# Shaping an antibody against E. coli YgaC

A valine on one strand of YgaC, an uncharacterized protein from Escherichia coli O6:H1, sits where the heavy and light chains of our antibody Fv meet. Every structure and binding effect described here is a computed prediction, and none is an experimental measurement.

The target: MYLRPDEVARVLEKVGFTVDVVTQKAYGYRRGENYVYVNREARMGRTALVIHPTLKERSSTLAEPASDIKTCDHYQQFPLYLAGERHEHYGIPHGFSSRVALERYLNGLFGEAS

The starting antibody: VH: QVQLQESGPGLVKPSETLSLTCTVSGFPFTGYSYHWVRQAPGKGLEWLGVIYADGNTLYNTPFTSRLTISVDTSKNQFSLKLSSVTAADTAVYYCARGKGATADHWGQGTLVTVSS VL: EIVLTQSPDFQSVTPKEKVTITCRASQSVLSILHWYQQKPDQSPKLLIKHAKTLESGIPSRFSGSGSGTDFTLTINSLEAEDAATYYCQQIYDDDLTFGQGTKLEIK

In silico complex, binder last:
């Protein structure tokens, strides 16, 4: 069972991310120049963490993504997916089954908070 | 300059529908969320609902059966309808613009009195 | 249902003093909580967002702290124009609930 959206948000705050925006579909989190989304619609067995598409290659050395892309019009800090019909914003979704695993991933991808 | 202005009748009879419009200017209408909040005389703030940029609405639980929020993009307006009003619905009604669930700019409010 | 309980309900304060207002949530809201100021006969004004981020144009004497269930708004040298009612609001769940308010008056 993957961590719920509020559990992912708790880990993000623990590692120094600060909430930037809250909508019905997303929490947006920032730490310096780094930005991630939490997919609030990621309930039963779905992946709640969404990272910036430019991080996809580096992230793949740390964890397998849950799927290729996740589109959402609320991910306004992320680029538009122009190959799709709806031209929504998008990111790369990930799921984690423990807070420790997520924390290690975030530190590996973004470096440890000072 | 961001501006929001509430308009509508100041007096509504019990059992009727309270209807308000908020007209916005000074910024592009699309891409924001739009909120309604009220304040009964001498009381605190009560959030009523929001319409998000994608058109989805979210209503405060006690109001889900009576409340409708809608937008008219062509007029730069969003509206409130609250049905079956009673004296308990007498309040100052504020409209607000938001970034998601965060209301960052507010109108000046309009008093609506529910009285026979 | 998340309930926000502010303390105190009312406080009479002297200019230049440090003033602290608290907001307690009935369950964790992470850091997803705002503070508003409402001066008499005016609309609310967003003061602090997401527990501790000052909104643009807000004087630096205002600060916010806390996470989870316990939050604090601090005014670090009260000015006469700070006489107002202050509200916390959680935006963590779908109800976007306000606290009951804390009224500050100048002695």
């Amino acid at each position: 069972m993957y961590l719920r959206p509020d559990e992912v948000a708790r880990v993000l705050e623990k590692v120094g991310f600060t909430v930037d925006v809250v909508t019905q579909k997303a929490y947006g989190y920032r730490r310096g120049e780094n930005y991630v989304y939490v997919n609030r619609e990621a309930r039963m067995g779905r992946t709640a963490l969404v990272i910036h598409p430019t991080l996809k290659e580096r992230s793949s050395t740390l964890a397998e993504p849950a799927s290729d892309i996740k589109t959402c019009d609320h991910y306004q800090q992320f680029p538009l997916y122009l190959a799709g019909e709806r031209h929504e914003h998008y990111g790369i979704p990930h799921g984690f089954s423990s807070r420790v695993a997520l924390e290690r991933y975030l530190n590996g991808l973004f470096g440890e908070a000072s | 300059q961001v501006q929001l202005q509430e308009s509508g009748p100041g007096l509504v009879k019990p059992s009727e529908t309270l209807s308000l419009t908020c007209t916005v200017s000074g910024f592009p209408f699309t891409g924001y969320s739009y909120h309604w909040v009220r304040q009964a005389p001498g009381k605190g703030l009560e959030w009523l609902g929001v319409i998000y940029a994608d058109g989805n609405t979210l209503y405060n639980t006690p109001f889900t059966s009576r409340l409708t929020i809608s937008v008219d993009t062509s007029k730069n307006q969003f509206s409130l309808k609250l049905s079956s009003v009673t004296a308990a619905d007498t309040a100052v009604y504020y409209c607000a613009r938001g970034k998601g669930a965060t209301a960052d700019h507010w109108g000046q409010g309009t008093l609506v009195t529910v009285s026979s | 249902e998340i309930v926000l309980t502010q303390s105190p309900d009312f406080q009479s304060v002297t200019p230049k003093e440090k003033v602290t207002i608290t907001c307690r949530a009935s369950q964790s809201v992470l850091s997803i909580l705002h503070w508003y100021q409402q001066k008499p006969d005016q609309s609310p004004k967003l003061l602090i967002k997401h527990a501790k981020t000052l909104e643009s144009g807000i004087p630096s004497r205002f600060s916010g702290s806390g996470s989870g269930t316990d939050f604090t708004l601090t005014i670090n040298s009260l000015e006469a124009e700070d006489a107002a009612t202050y509200y916390c609001q959680q935006i963590y769940d779908d109800d976007l609930t306000f606290g009951q308010g804390t009224k500050l008056e100048i002695k």

Numbering runs sequentially along each chain, and antibody residues are marked heavy or light. The valine, target Val22, touches heavy Ala101, light Ile32 and light Ile91. Around it, target Asp20, Lys25 and Arg40 form salt bridges with heavy Lys99, heavy Asp54 and light Asp94, respectively. Each mutant is built on, and compared with, the best design so far: the baseline.

1. Were the antibody to take on heavy Ala101Ser/light Tyr92Phe, the predicted result would be a large loss of binding. In the baseline, heavy Ala101 makes a backbone hydrogen bond with target Val22, while light Tyr92 rests against target Asp6. The mutant adds one hydroxyl and removes another, but cannot be placed reliably, so contacts offer no explanation.

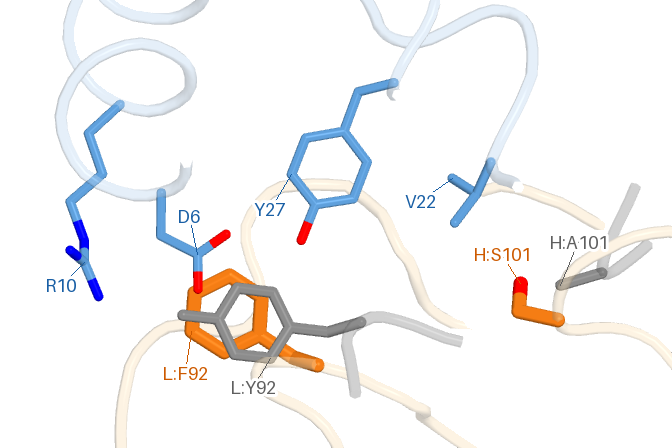
Light Tyr92Phe and heavy Ala101Ser, with old side chains in gray, new ones in orange, and target Asp6, Arg10, Val22 and Tyr27 in blue. Here and below, any dashes link polar atoms that lie close in one sampled model; the description keeps to bonds found in a majority of the models.

2. Against the baseline, heavy Tyr52Phe/light Tyr92Ala is predicted to be far worse. Heavy Tyr52 normally lies against target Thr23 and Gln24. Removing the light-chain ring beside target Asp6 is the more drastic change, but the mutant's position is too uncertain to blame either mutation.

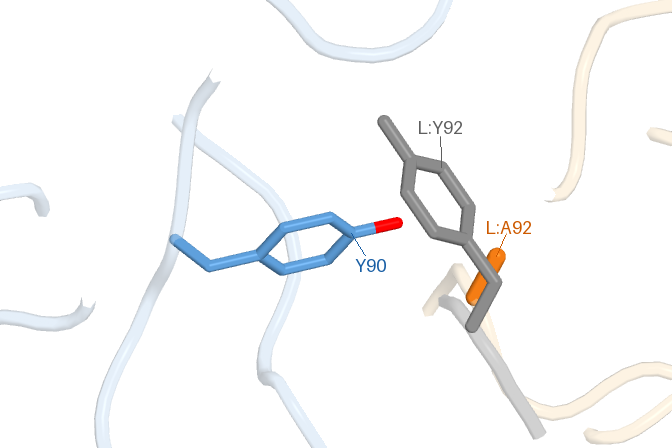
Light Tyr92Ala, with the old binder laid onto the new pose and target Tyr90 drawn.

3. Predicted binding after heavy Lys99Tyr/light Tyr92Phe: improved. Heavy position 99, in CDR-H3, gives up its salt bridge to target Asp20 but still touches Val21, a nonpolar neighbour that may suit a ring. Light Phe92 keeps the contact with target Asp6 and the backbone hydrogen bonds to Tyr27 and Arg40, none of which needs its lost hydroxyl. Both mutations enter the baseline.

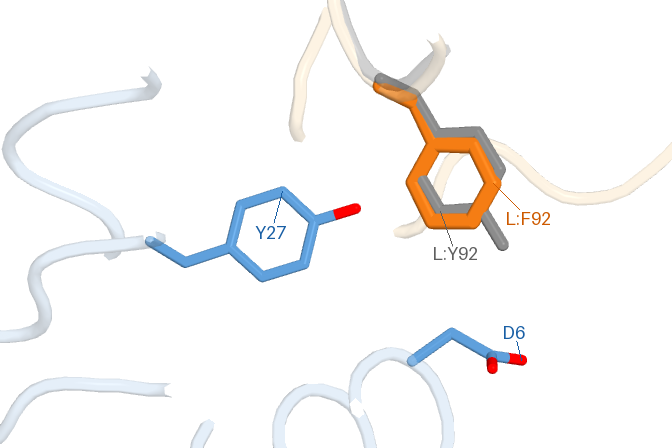
Light Tyr92Phe beside target Asp6 and Tyr27.

4. Heavy Tyr52Phe appears inconsequential for modelled binding. Either ring lies against target Thr23 and Gln24, suggesting that the hydroxyl contributes little. Added contacts elsewhere, including light Phe92 with target Tyr27, bring no clear benefit, and the baseline stays.

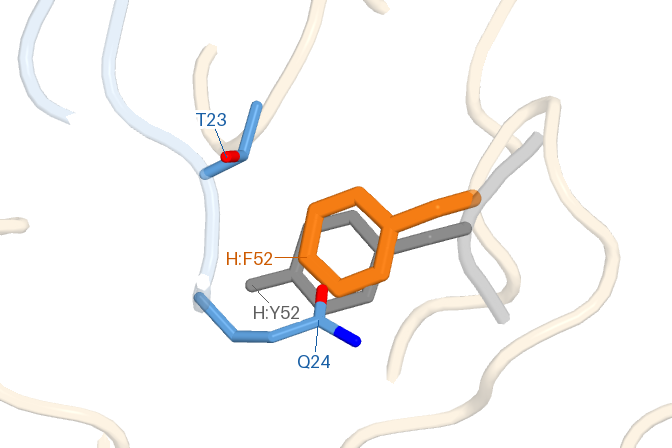
Heavy Tyr52Phe beside target Thr23 and Gln24.

5. With heavy Tyr99Pro/light Asp94Asn, the expected result is a large loss of binding. The pair removes the ring beside target Val21 and the charge that pairs with target Arg40. Proline also restricts the backbone and might distort CDR-H3, though no dependable complex emerges to confirm that.

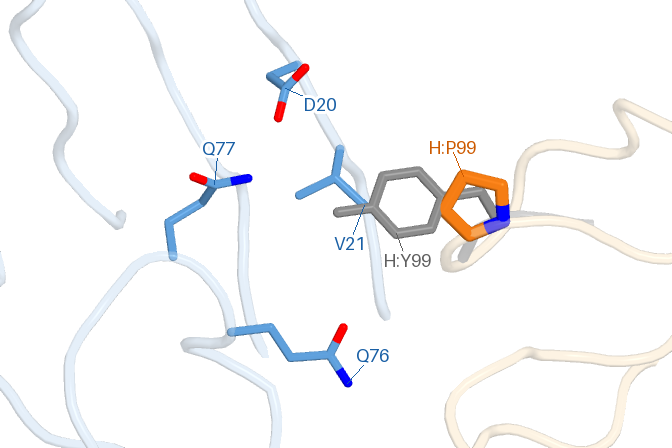
Heavy Tyr99Pro with target Asp20, Val21, Gln76 and Gln77.

6. Compared with the baseline, light Ile32Met is predicted to bind better. Isoleucine at this CDR-L1 position touches target Val19, Val22 and Tyr27. Methionine keeps those partners and also reaches Tyr29, so its longer, flexible side chain probably fits this hydrophobic patch more fully. Heavy Leu58 also gains contact with target Gln24. The mutation is carried forward.

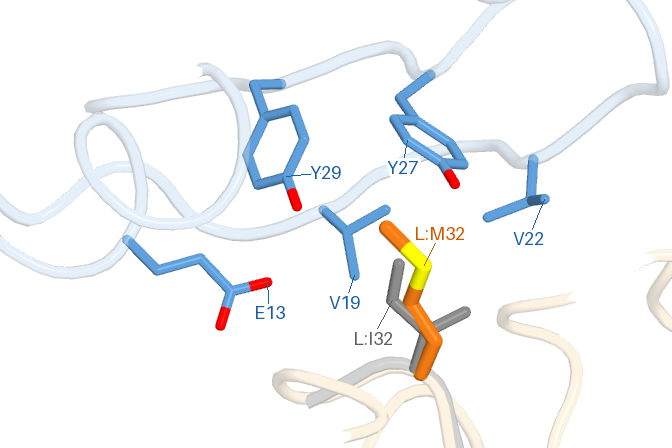
Light Ile32Met among target Glu13, Val19, Val22, Tyr27 and Tyr29.

7. Computed binding after heavy Tyr52Phe/Ala53Pro/Asn56Asp/Ala101Ser: slightly improved. Where heavy Asn56 only grazes target Gln24 and Lys25, aspartate makes a hydrogen bond to the first and a salt bridge to the second. Heavy Ser101 preserves alanine's hold on target Val22 and adds a hydrogen bond to its backbone. Heavy Phe52 meets target Thr23 and Gln24, while heavy position 53 has no lasting contact before or after. The new polar links plausibly help, but their effects are not isolated. All four mutations join the baseline.

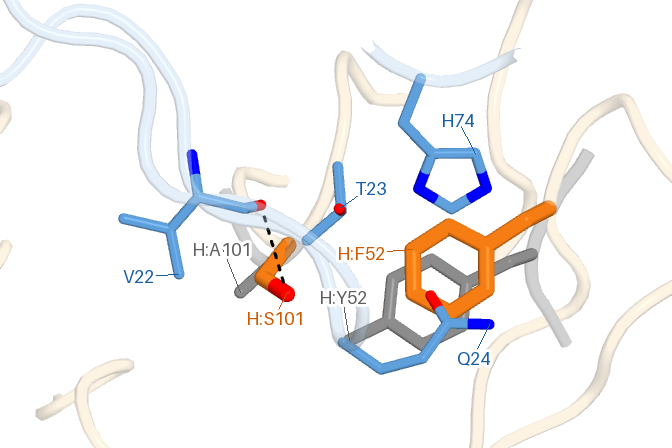
Heavy Tyr52Phe and Ala101Ser with target Val22, Thr23, Gln24 and His74.

8. Heavy Tyr34Lys/light Leu96Phe appears detrimental to predicted binding. Neither position steadily touches the target in either form, so the effect is presumably indirect. The heavy chain gains contacts with target His74 and Asp20, but light Met32 loses target Val19 and Tyr29, and light Leu30 loses target Ala9. The pair is dropped.

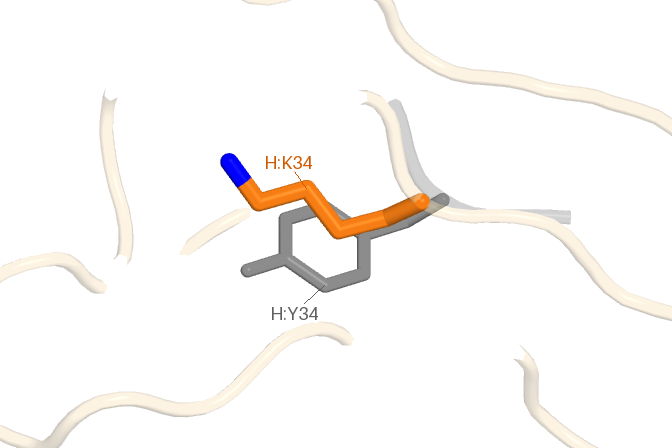
Heavy Tyr34Lys, with no target residue near enough to draw.

9. Were the antibody to carry light Ser31Arg, the modelled result would be weaker binding. Serine engages target Glu13 through both backbone and side-chain hydrogen bonds. Arginine trades these for packing and a salt bridge, and among other shifts, heavy Asp54 loses its bridge to target Lys25. A small polar residue seems to fit here better than a long one of complementary charge, and serine stays.

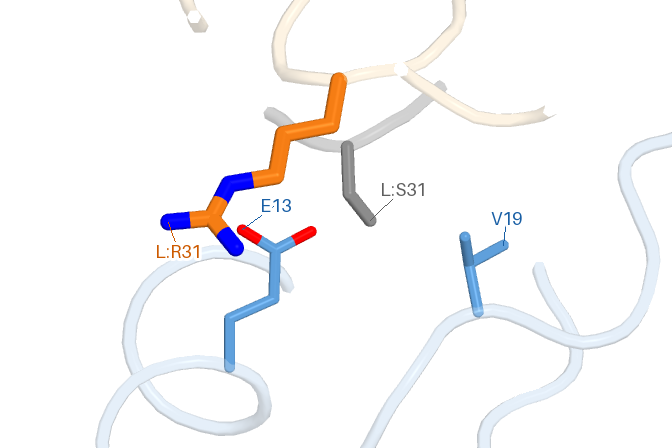
Light Ser31Arg beside target Glu13 and Val19.

10. Set against the baseline, heavy Tyr99Met/light Leu30Ala comes out far worse in the prediction. Heavy Tyr99 touches target Val21 and hydrogen-bonds to Gln76, whereas methionine merely brushes Val21. Light Leu30 leans on Ala9 and Arg10 in the target's helix, while alanine only skims Glu13 and Tyr29. Thinner packing at both sites is a likely cause, though their shares are unknown.

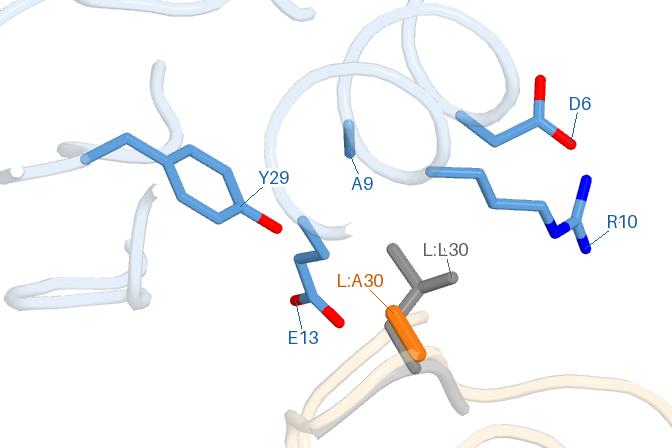
Light Leu30Ala with target Asp6, Ala9, Arg10, Glu13 and Tyr29.

11. Expected binding after heavy Asp56Asn with light Met32Ile/Asp94Asn/Asp95Ser: greatly reduced. The mutations neutralize partners of target Lys25 and Arg40 and shorten the side chain that reaches target Tyr29. Light Asp95 has no regular contact to lose. The mutant finds no convincing placement, leaving the cause unresolved.

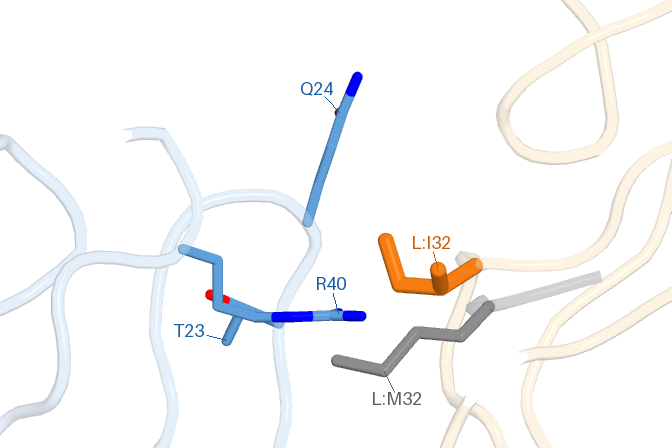
Light Met32Ile, with the old binder laid onto the new pose and target Thr23, Gln24 and Arg40 drawn.

12. Heavy Tyr34Lys/light Asp94Asn appears beneficial to computed binding. The direct contacts do not explain why: heavy position 34 still has no steady partner, and light Asn94 exchanges the salt bridge with target Arg40 for glancing contact with Gln24 and Arg40. The gain may arise elsewhere, as heavy Phe52 reaches target His74 and heavy Tyr99 both touches and hydrogen-bonds to target Asp20. Both mutations are kept, although each has appeared in losing combinations.

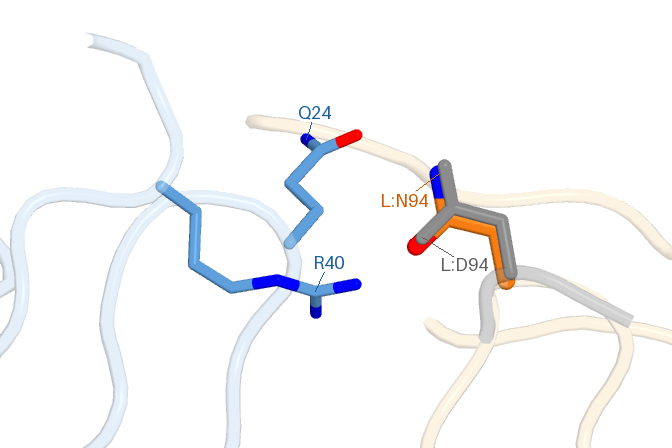
Light Asp94Asn beside target Gln24 and Arg40.

13. Giving the antibody heavy Asp56Asn/light Met32Ile would bring a large predicted loss of binding. These reversions remove the charge facing target Lys25 and the methionine lying across target Val22, Tyr27 and Tyr29. Both losses may matter, but the resulting complex is too uncertain to read.

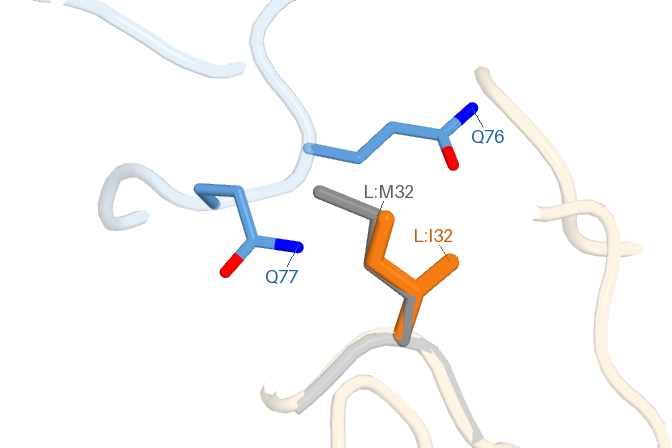
Light Met32Ile, with the old binder laid onto the new pose and target Gln76 and Gln77 drawn.

14. Relative to the baseline, heavy Lys34Tyr/Asp56Asn is predicted to be worse. Heavy Asn56 cannot keep the salt bridge and only grazes target Gln24, Lys25 and His74. Light Ser31 also loses its backbone hydrogen bond to target Glu13. This fits a preference for an acid at heavy 56, although heavy 34, still without stable target contact, could contribute indirectly.

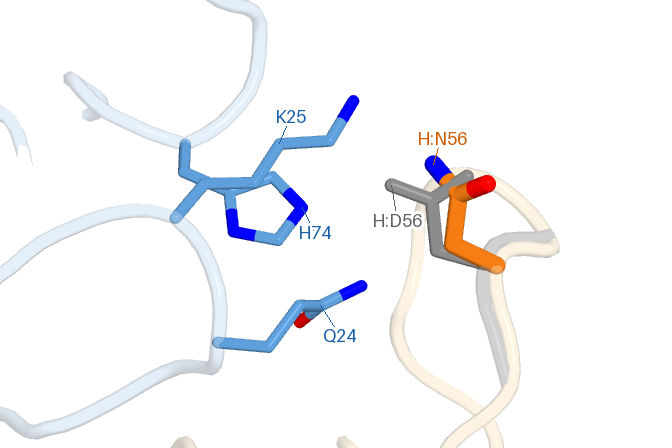
Heavy Asp56Asn beside target Gln24, Lys25 and His74.

The best design overall is mutant 12, predicted to bind far better than the start and modelled with a confident interface. It carries heavy Tyr34Lys/Tyr52Phe/Ala53Pro/Asn56Asp/Lys99Tyr/Ala101Ser and light Ile32Met/Tyr92Phe/Asp94Asn.

Its sequence: VH: QVQLQESGPGLVKPSETLSLTCTVSGFPFTGYSKHWVRQAPGKGLEWLGVIFPDGDTLYNTPFTSRLTISVDTSKNQFSLKLSSVTAADTAVYYCARGYGSTADHWGQGTLVTVSS VL: EIVLTQSPDFQSVTPKEKVTITCRASQSVLSMLHWYQQKPDQSPKLLIKHAKTLESGIPSRFSGSGSGTDFTLTINSLEAEDAATYYCQQIFDNDLTFGQGTKLEIK

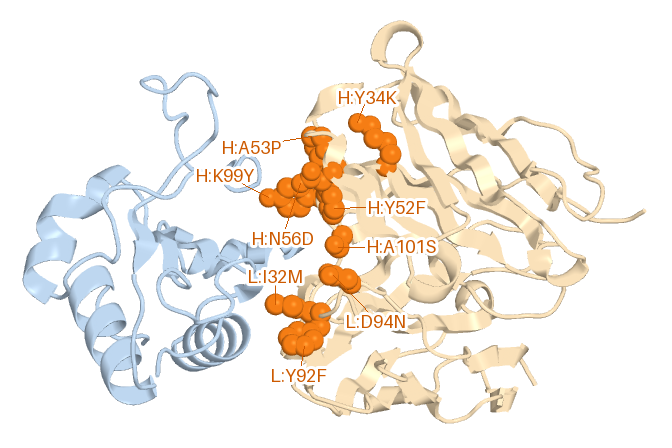
The whole final complex, with the target in pale blue, the antibody in pale orange and side chains that differ from the start as orange spheres.

So what does YgaC want from a binder? The predictions favor hydrophobic coverage of target Val22, Tyr27 and Tyr29, with methionine at light 32 the only gain traced to a single mutation. Nearby, they favor a small residue at heavy 101 that bonds to the backbone of target Val22, and aromatic rings at heavy 99, heavy 52 and light 92, facing target Val21, Gln24 and Asp6, respectively. The preferred design also offers an acid at heavy 56 to target Lys25, and meets the target's helix with leucine at light 30 and serine at light 31.

The predictions argue against arginine at light 31. With less certainty, because the mutations come in groups, they also disfavor alanine at light 30 or 92, proline or methionine at heavy 99, and neutralizing heavy 56. Salt bridges to target Asp20 and Arg40 can be given up in the right company, so the predictions favor keeping the packing intact over pairing every charge.